The site to be bound on this DHHA1 domain-containing protein from Actinomycetes poses a mixed chemical problem. Its helices set small hydrophobic side chains among charged and polar ones, while the neighbouring loop and strand are rich in glycine and offer little but backbone. A binder has to cover the greasy parts without burying polar groups that have no partner.

The target sequence is: GRPAAVALAGISSDTGKPVIFVAVNGPAQDSGIKAGDLVRSASVILGGGGGGKPDFAQGGGQDARKIGEALRAVEQQVRSQQVSEA

The starting binder, a nanobody numbered sequentially along its chain, is: QVQLVESGGGLVQTGDSLRLSCAASGRTISDFDMGWFRQAPGKERELVAAILGSGGFTYYADFAKGRFTISRDNAKNMLYLRMSSLKPEDTAVYYCAAGDRSKPSSPGSPFDYWGQGTQVTVSS

A model of the two together, with the target as the first chain:
Amino acid sequence: GRPAAVALAGISSDTGKPVIFVAVNGPAQDSGIKAGDLVRSASVILGGGGGGKPDFAQGGGQDARKIGEALRAVEQQVRSQQVSEA
Amino acid sequence: QVQLVESGGGLVQTGDSLRLSCAASGRTISDFDMGWFRQAPGKERELVAAILGSGGFTYYADFAKGRFTISRDNAKNMLYLRMSSLKPEDTAVYYCAAGDRSKPSSPGSPFDYWGQGTQVTVSS
């Protein structure tokens, strides 16, 4: 199938802090897209940390107002990797 | 293991430009998310700019946009922060930081390796 990545972000009801999850399928991983890398990048923007496996990862931060910016950064990185894949 | 050493800080005047350097050793910075942070007295450490992911995506905090530029030279294993139009509120210790992309980061800290910091003081 085609490369696919899904990112979901929200606010933890327990802490009031932003959380983000990313999943990527096999074709996306073959093109060099790793869920852990994307979550680390998003977590930097959110002011926190995260990571995980190449197919699934989670993270979070401090500033929920940055969720949109973090999701946009994930999208931009996925698009950049798909274009540069040989 | 990667070790980071910042340099280039100092006392400058409002409106000046300054370039900070971060020399890395032990491993190539191309394997790491890289960033610059700053901390002023009595304030929390805050992100200034970062180069993220294998594709080198750059991110800037709002206060840095249009004034600061992050860059790296993989051949020299150097990270840079060019700062222009400096203001007194930019006064802080600036830190270089690296996060190994092969490992999950700790909650609350996306970067595992830090330099000692370099002081930037901007006088009015």

All structures and outcomes here come from a structural model, so they are plausible predictions that no experiment has checked.

At the outset, binder L47, L52 and F111 gather around target V44, with P110 alongside. Target R40 forms a salt bridge with binder D33 and hydrogen bonds with the backbone of CDR3, the third binding loop. In CDR2, F57 and Y59 lie against the target's helices, and framework residues D62 and K65 pair with target K66 and E69. Each mutant is made from, and compared with, the best design so far, called the working design.

F57N/P110Y/F111L likely makes a much poorer binder than the starting design. Binder F57 normally covers target A73, Q76 and Q77, P110 rests on V44 and G48, and F111 also leans on V44. The model cannot place the mutant reliably, so its new contacts are unknown. Removing two aromatic rings while pushing a bulky one in beside V44 could disturb both patches, but no single mutation can be blamed.

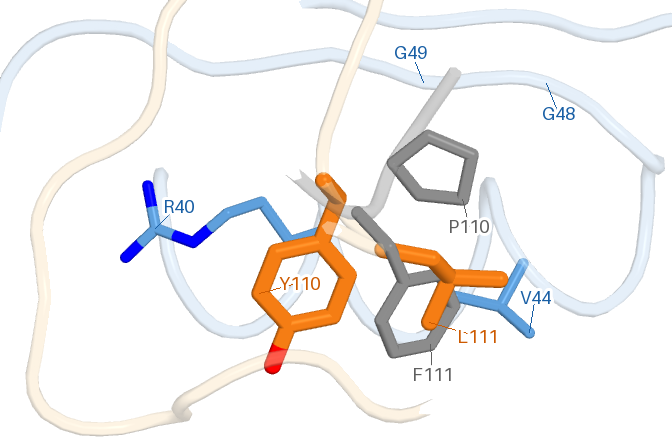
P110Y and F111L beside target R40, V44, G48 and G49, with old side chains in gray, new ones in orange and target residues in blue. The close-ups each come from a single predicted structure, whose polar contacts are dashed; some don't hold up in repeat predictions, and the text doesn't count them.

My guess from the model is that F57S/D100G/S109G weakens binding greatly. In CDR3, D100 only grazes target R40 and S109 only grazes G48 and G49, so the obvious loss is again the F57 ring, which serine is too small to replace. The added glycines may also loosen the loop. No dependable pose emerges to separate these explanations.

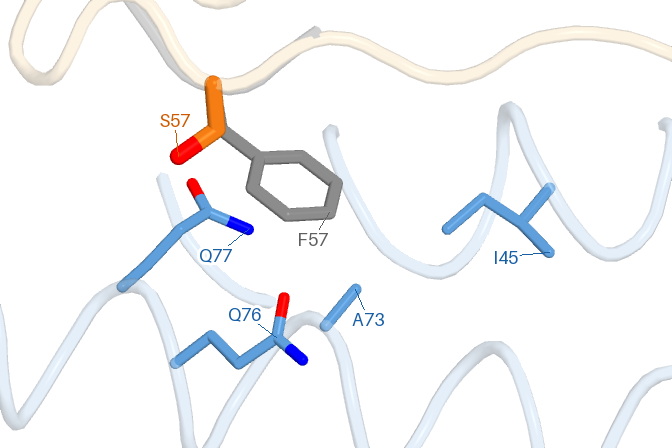
F57S, overlaid on the earlier design's pose, near target I45, A73, Q76 and Q77.

When it comes to S109D/P110D, predicted binding gets far worse, and the binder has no settled position. Aspartate might seem a natural partner for nearby target R40, but P110 reaches that arginine through its backbone and uses its ring to cover V44 and G48. Adjacent carboxylates against valine and glycines would probably shed their water for little return.

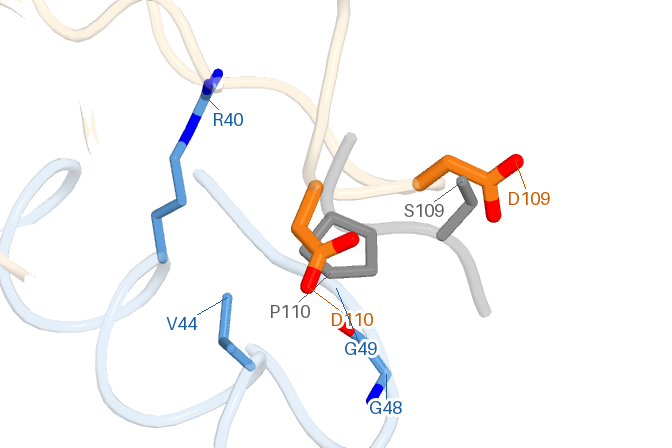
S109D and P110D next to target R40, V44, G48 and G49.

S105Q/P110I yields a binder predicted to grip the target far more firmly, and it becomes the working design. Binder I110 packs against target R40, V44 and G49, where proline touched V44 and G48 and made a backbone hydrogen bond to R40. Q105 lies against target G50, giving up the serine's hydrogen bonds to that residue, and binder K103 loses its backbone bond to R40. The design thus improves despite losing hydrogen bonds. A branched hydrocarbon plausibly fits well between the valine and the arginine's aliphatic stem, although Q105 may share the credit.

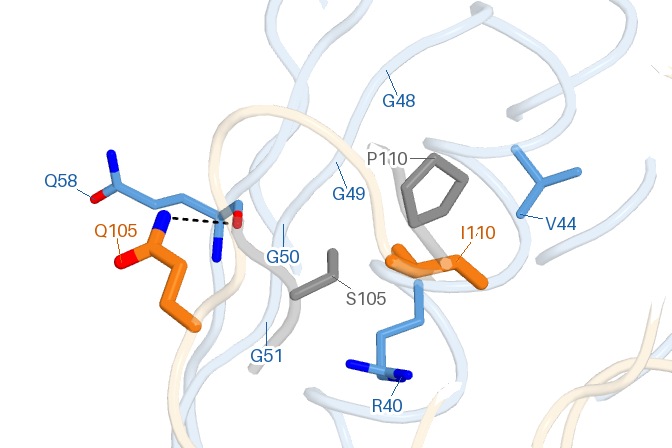
S105Q and P110I among target R40, V44 and G48 through G51.

With L52D/S106H, the binder is likely much poorer than the working design. L52 in CDR2 sits on target S41 and V44, whereas S106 in CDR3 merely brushes G49 and G50. No convincing complex is found. Aspartate is roughly leucine's shape but would bring a charge into the hydrophobic cluster around V44, a likely penalty whatever the histidine does.

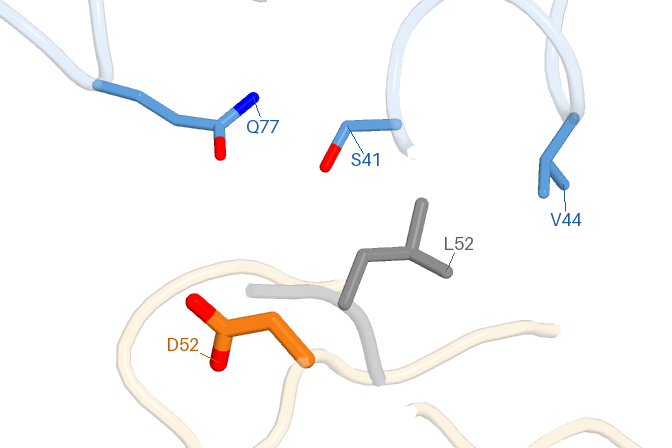
L52D, superposed on the earlier pose, with target S41, V44 and Q77.

I expect from the prediction that L52F/Y59N/R101Y weakens binding sharply. Here the binder still docks, but it shifts. F52 adds target R40 to the leucine's contacts, and Y101 packs on R40, which R101 scarcely reached. Y59 had covered target I45 and both packed against and hydrogen bonded to E69; the shorter N59 keeps I45 but bonds to S41 and Q77 instead.

In the shifted pose, binder F57 leaves target A73 and picks up D37 and L38, and the backbone of binder T58 bonds to Q77. Both framework salt bridges, to target K66 and E69, disappear. The new contacts apparently do not repay the loss of the original alignment.

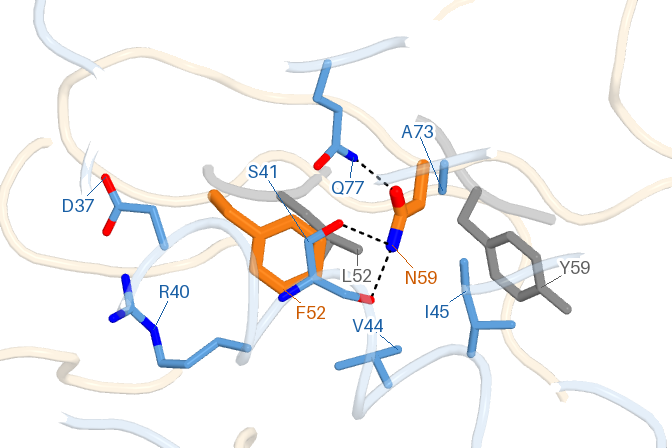
L52F and Y59N with target D37, R40, S41, V44, I45, A73 and Q77.

As for S54R/R101H, binding is computed to get much worse. In the working design, both binder residues make only glancing contact with target D37, and R101 also skims R40. R54 finds no stable partner, while H101 gains a hydrogen bond to D37. These contacts do not explain so large a drop, and they show that an arginine placed near an aspartate need not form a salt bridge.

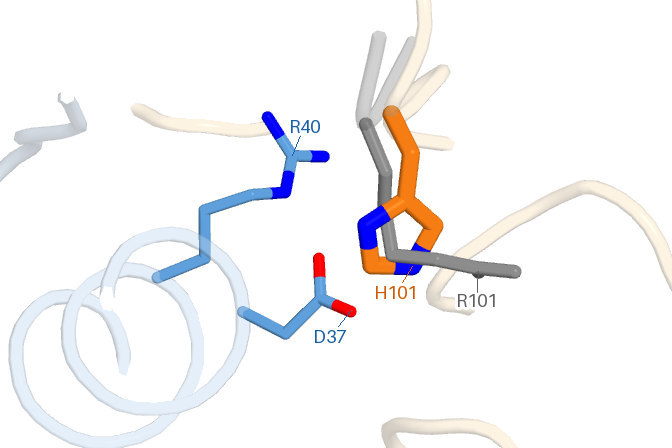
R101H beside target D37 and R40.

G99E/I110F gives a binder expected to hold the target far less firmly, with no trustworthy pose. Binder G99 hydrogen bonds to target R40 through its backbone, and any side chain there may crowd the contact or alter the loop's shape, even one of complementary charge. Phenylalanine keeps position 110 hydrophobic, but its broad ring may not fit where isoleucine nestles among target R40, V44 and G49.

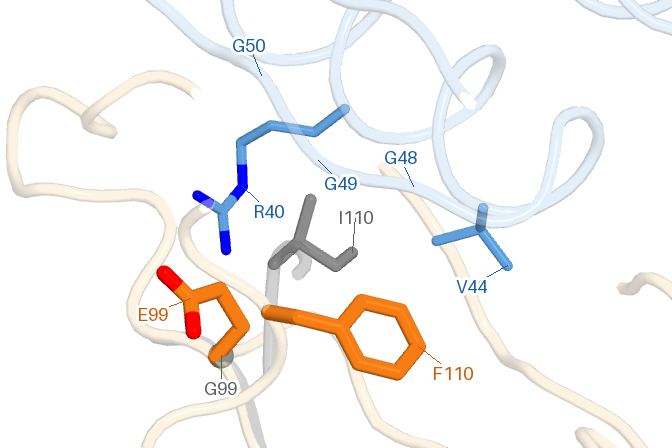
G99E and I110F, mapped onto the earlier pose, near target R40, V44 and G48 through G50.

D33R/L52F/Y59I in the binder is likely a large step down from the working design. The model leaves the docking unresolved, but the chemistry suggests why. In CDR1, D33R replaces the salt-bridge partner of target R40 with a like charge. I59 lacks the hydroxyl that bonds to target E69, and F52 adds bulk over S41 and V44. Since the earlier F52 mutant still docked, that ring alone need not abolish the pose.

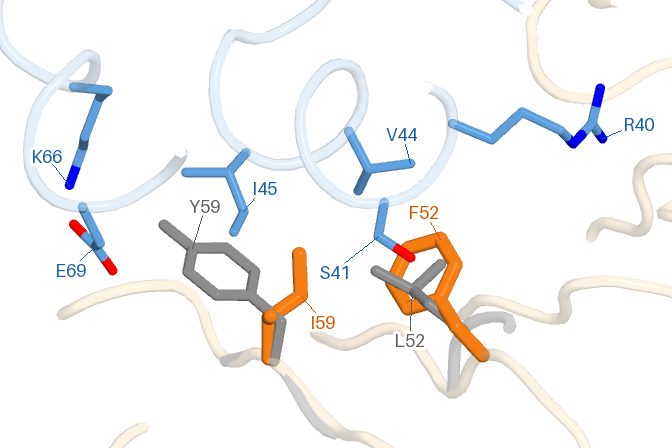
L52F and Y59I, set on the earlier pose, with target R40, S41, V44, I45, K66 and E69.

My reading of the model is that S54P/P107T leaves binding about unchanged, so the working design is kept. P54 packs against target D37, which serine hardly touched. T107 loses the proline's faint contact with target G49, while neighbouring binder G108 gains a backbone hydrogen bond to that glycine. Both positions appear peripheral enough to accept these modest substitutions.

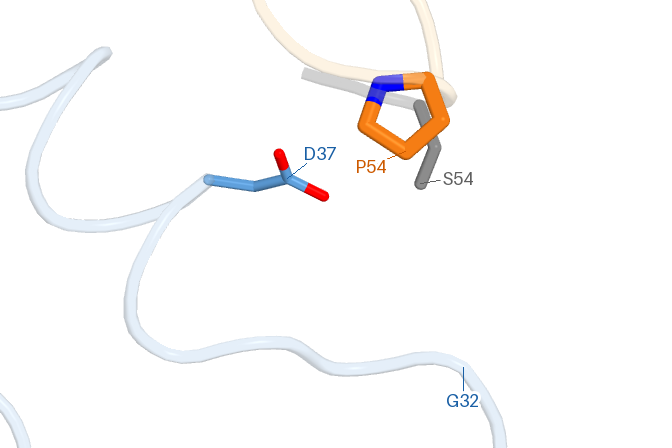
S54P near target G32 and D37.

Turning to L52A/F57Y/P107K, predicted binding gets far worse and no clear binding mode remains. Alanine probably leaves a gap where L52 covered target S41 and V44. Tyrosine keeps the ring that lies on target A73 and Q77 but adds a hydroxyl needing room and a partner. K107 puts a charge at a position that only skirted target G49. With all three together, it remains open whether tyrosine alone would be tolerated.

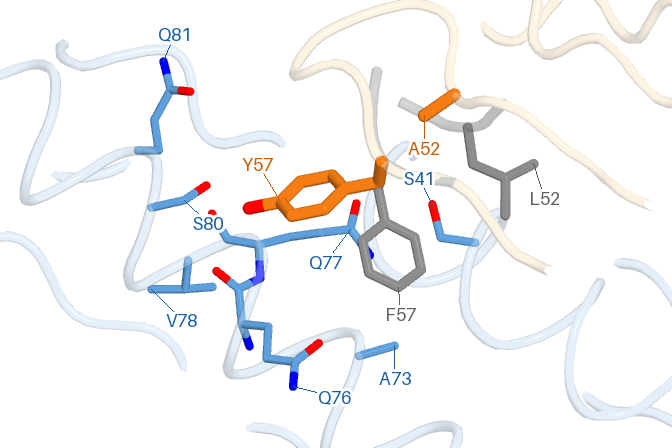
L52A and F57Y, overlaid on the earlier pose, near target S41, A73, Q76, Q77 and Q81.

D33Y/G99N produces a binder predicted to grip much less firmly than the working design. Both mutations fall on partners of target R40: tyrosine removes the charge of binder D33, and asparagine adds a side chain where G99 offers its backbone. The mutant cannot be docked with confidence, consistent with the arginine needing a closely fitted, negatively charged surrounding.

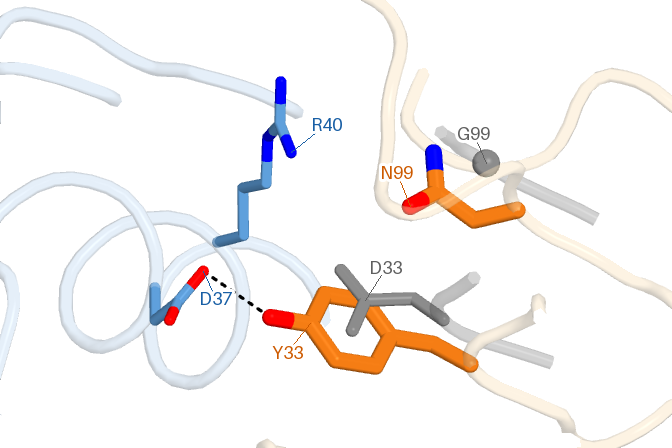
D33Y and G99N beside target D37 and R40.

The F57I/S106H/G108L mutant is likely a far poorer binder, and its placement is uncertain. Isoleucine is hydrophobic, but it lacks the flat face that F57 lays across target A73 and Q77. Binder S106 and G108 lightly touch the target's G48 to G50 stretch, and larger residues there could also disturb the loop's approach.

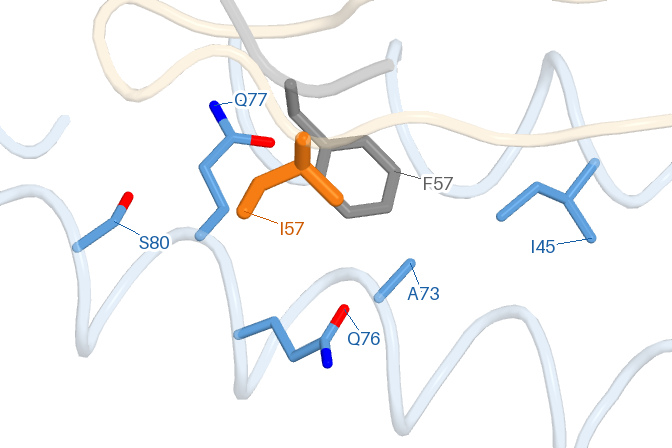
F57I with target I45, A73, Q76, Q77 and S80.

My expectation from the model is that D33Y/S54R/R101D weakens binding severely. The salt bridge from binder D33 to target R40 is again removed, and no reliable pose suggests that D101 takes over. That aspartate would also sit near target D37, which may repel it. S54R, at the fringe near D37, has already appeared in a poor mutant, so the responsibility may be shared.

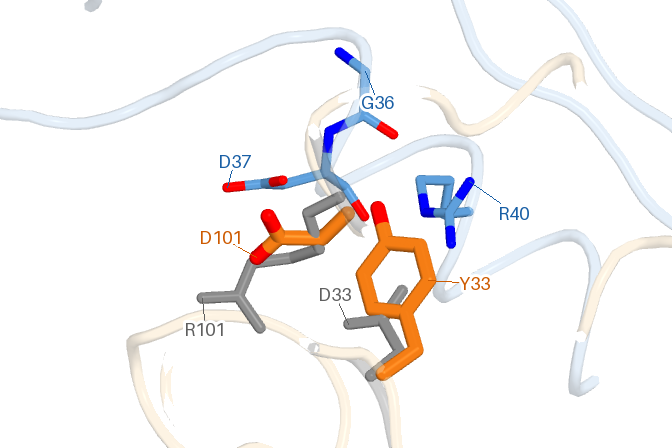
D33Y and R101D, placed on the earlier pose, near target G36, D37 and R40.

When it comes to P104Q/G108R/I110V, predicted binding gets better, and this becomes the working design. P104 had no lasting contact, but Q104 packs on target G52 and forms a backbone-to-backbone hydrogen bond with it. V110 retains the packing on target R40 and V44, and trades contact with G49 for a backbone bond to G48. Binder S106 gains a hydrogen bond to R40, while R108, like the glycine before it, barely reaches G48 and G49.

Proline has no backbone NH and restricts a loop's shape, so replacing it, together with trimming position 110, may let CDR3 settle along the exposed glycine backbone. The individual contributions are not isolated.

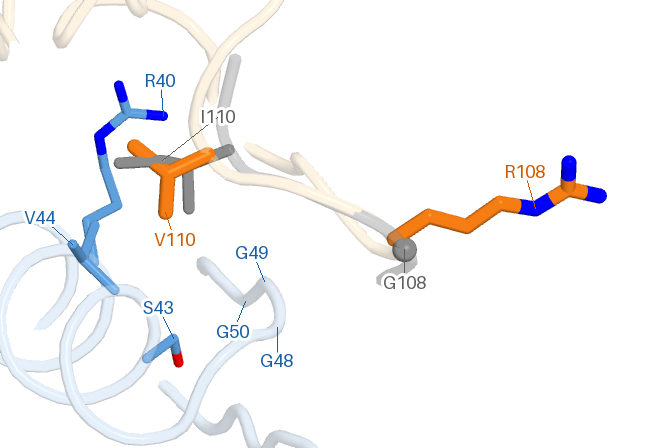
G108R and I110V with target R40, S43, V44 and G48 through G50.

F57W/Y59F/P107D yields a binder expected to grip the target far less firmly, with no well-defined pose. The aromatic swaps look conservative, yet tryptophan needs more space over target A73, Q76 and Q77, and F59 cannot make the tyrosine's hydrogen bond to E69. D107 also brings a charge close to target G49 and G50, which P107 only brushed.

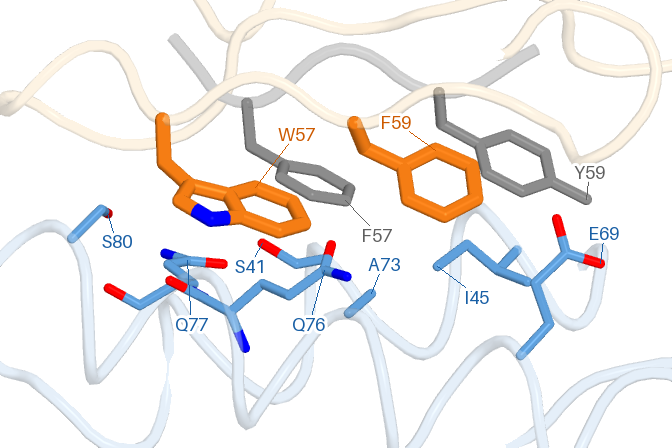
F57W and Y59F near target S41, I45, E69, A73, Q76, Q77 and S80.

The best design overall carries P104Q/S105Q/G108R/I110V, with position 110 having passed from proline through isoleucine to valine. Its interface is modelled with confidence, and it is predicted to bind far better than the start.

Its sequence is: QVQLVESGGGLVQTGDSLRLSCAASGRTISDFDMGWFRQAPGKERELVAAILGSGGFTYYADFAKGRFTISRDNAKNMLYLRMSSLKPEDTAVYYCAAGDRSKQQSPRSVFDYWGQGTQVTVSS

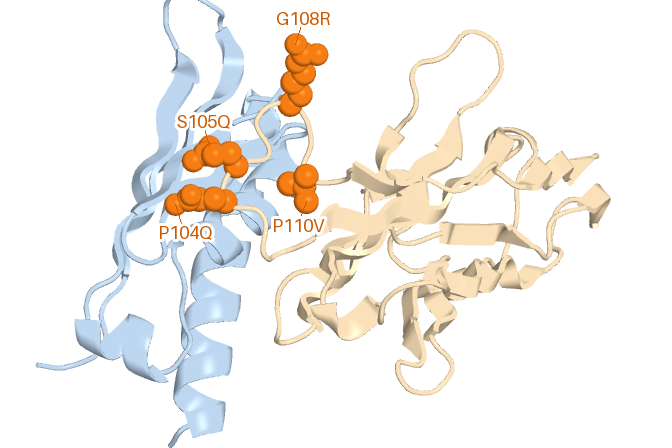
The final complex, with the target in pale blue, the binder in pale orange and side chains that differ from the start as orange spheres.

The predictions favor a binder that surrounds target V44 with hydrophobic side chains: L47, L52, F111 and a branched aliphatic residue, valine or isoleucine, at 110. For target R40, they favor an aspartate at binder 33 and a glycine at 99, supported by hydrogen bonds from S106 and the D100 backbone. Along the helices, they favor F57 over target A73, Q76 and Q77, and Y59 over I45 with its hydroxyl on E69, flanked by salt bridges from binder D62 and K65 to target K66 and E69. The glycine-rich stretch is best met backbone to backbone, with binder 110, 106 and 104 pairing with target G48, G50 and G52.

The changes to avoid, bearing in mind that all were tried in combination, are charges or aromatic rings at 52 and 110, a much smaller residue at 52, loss of the acid at 33, side chains at 99, and replacement of F57 or Y59. The modelled gains come from reshaping CDR3 while those anchors stay in place.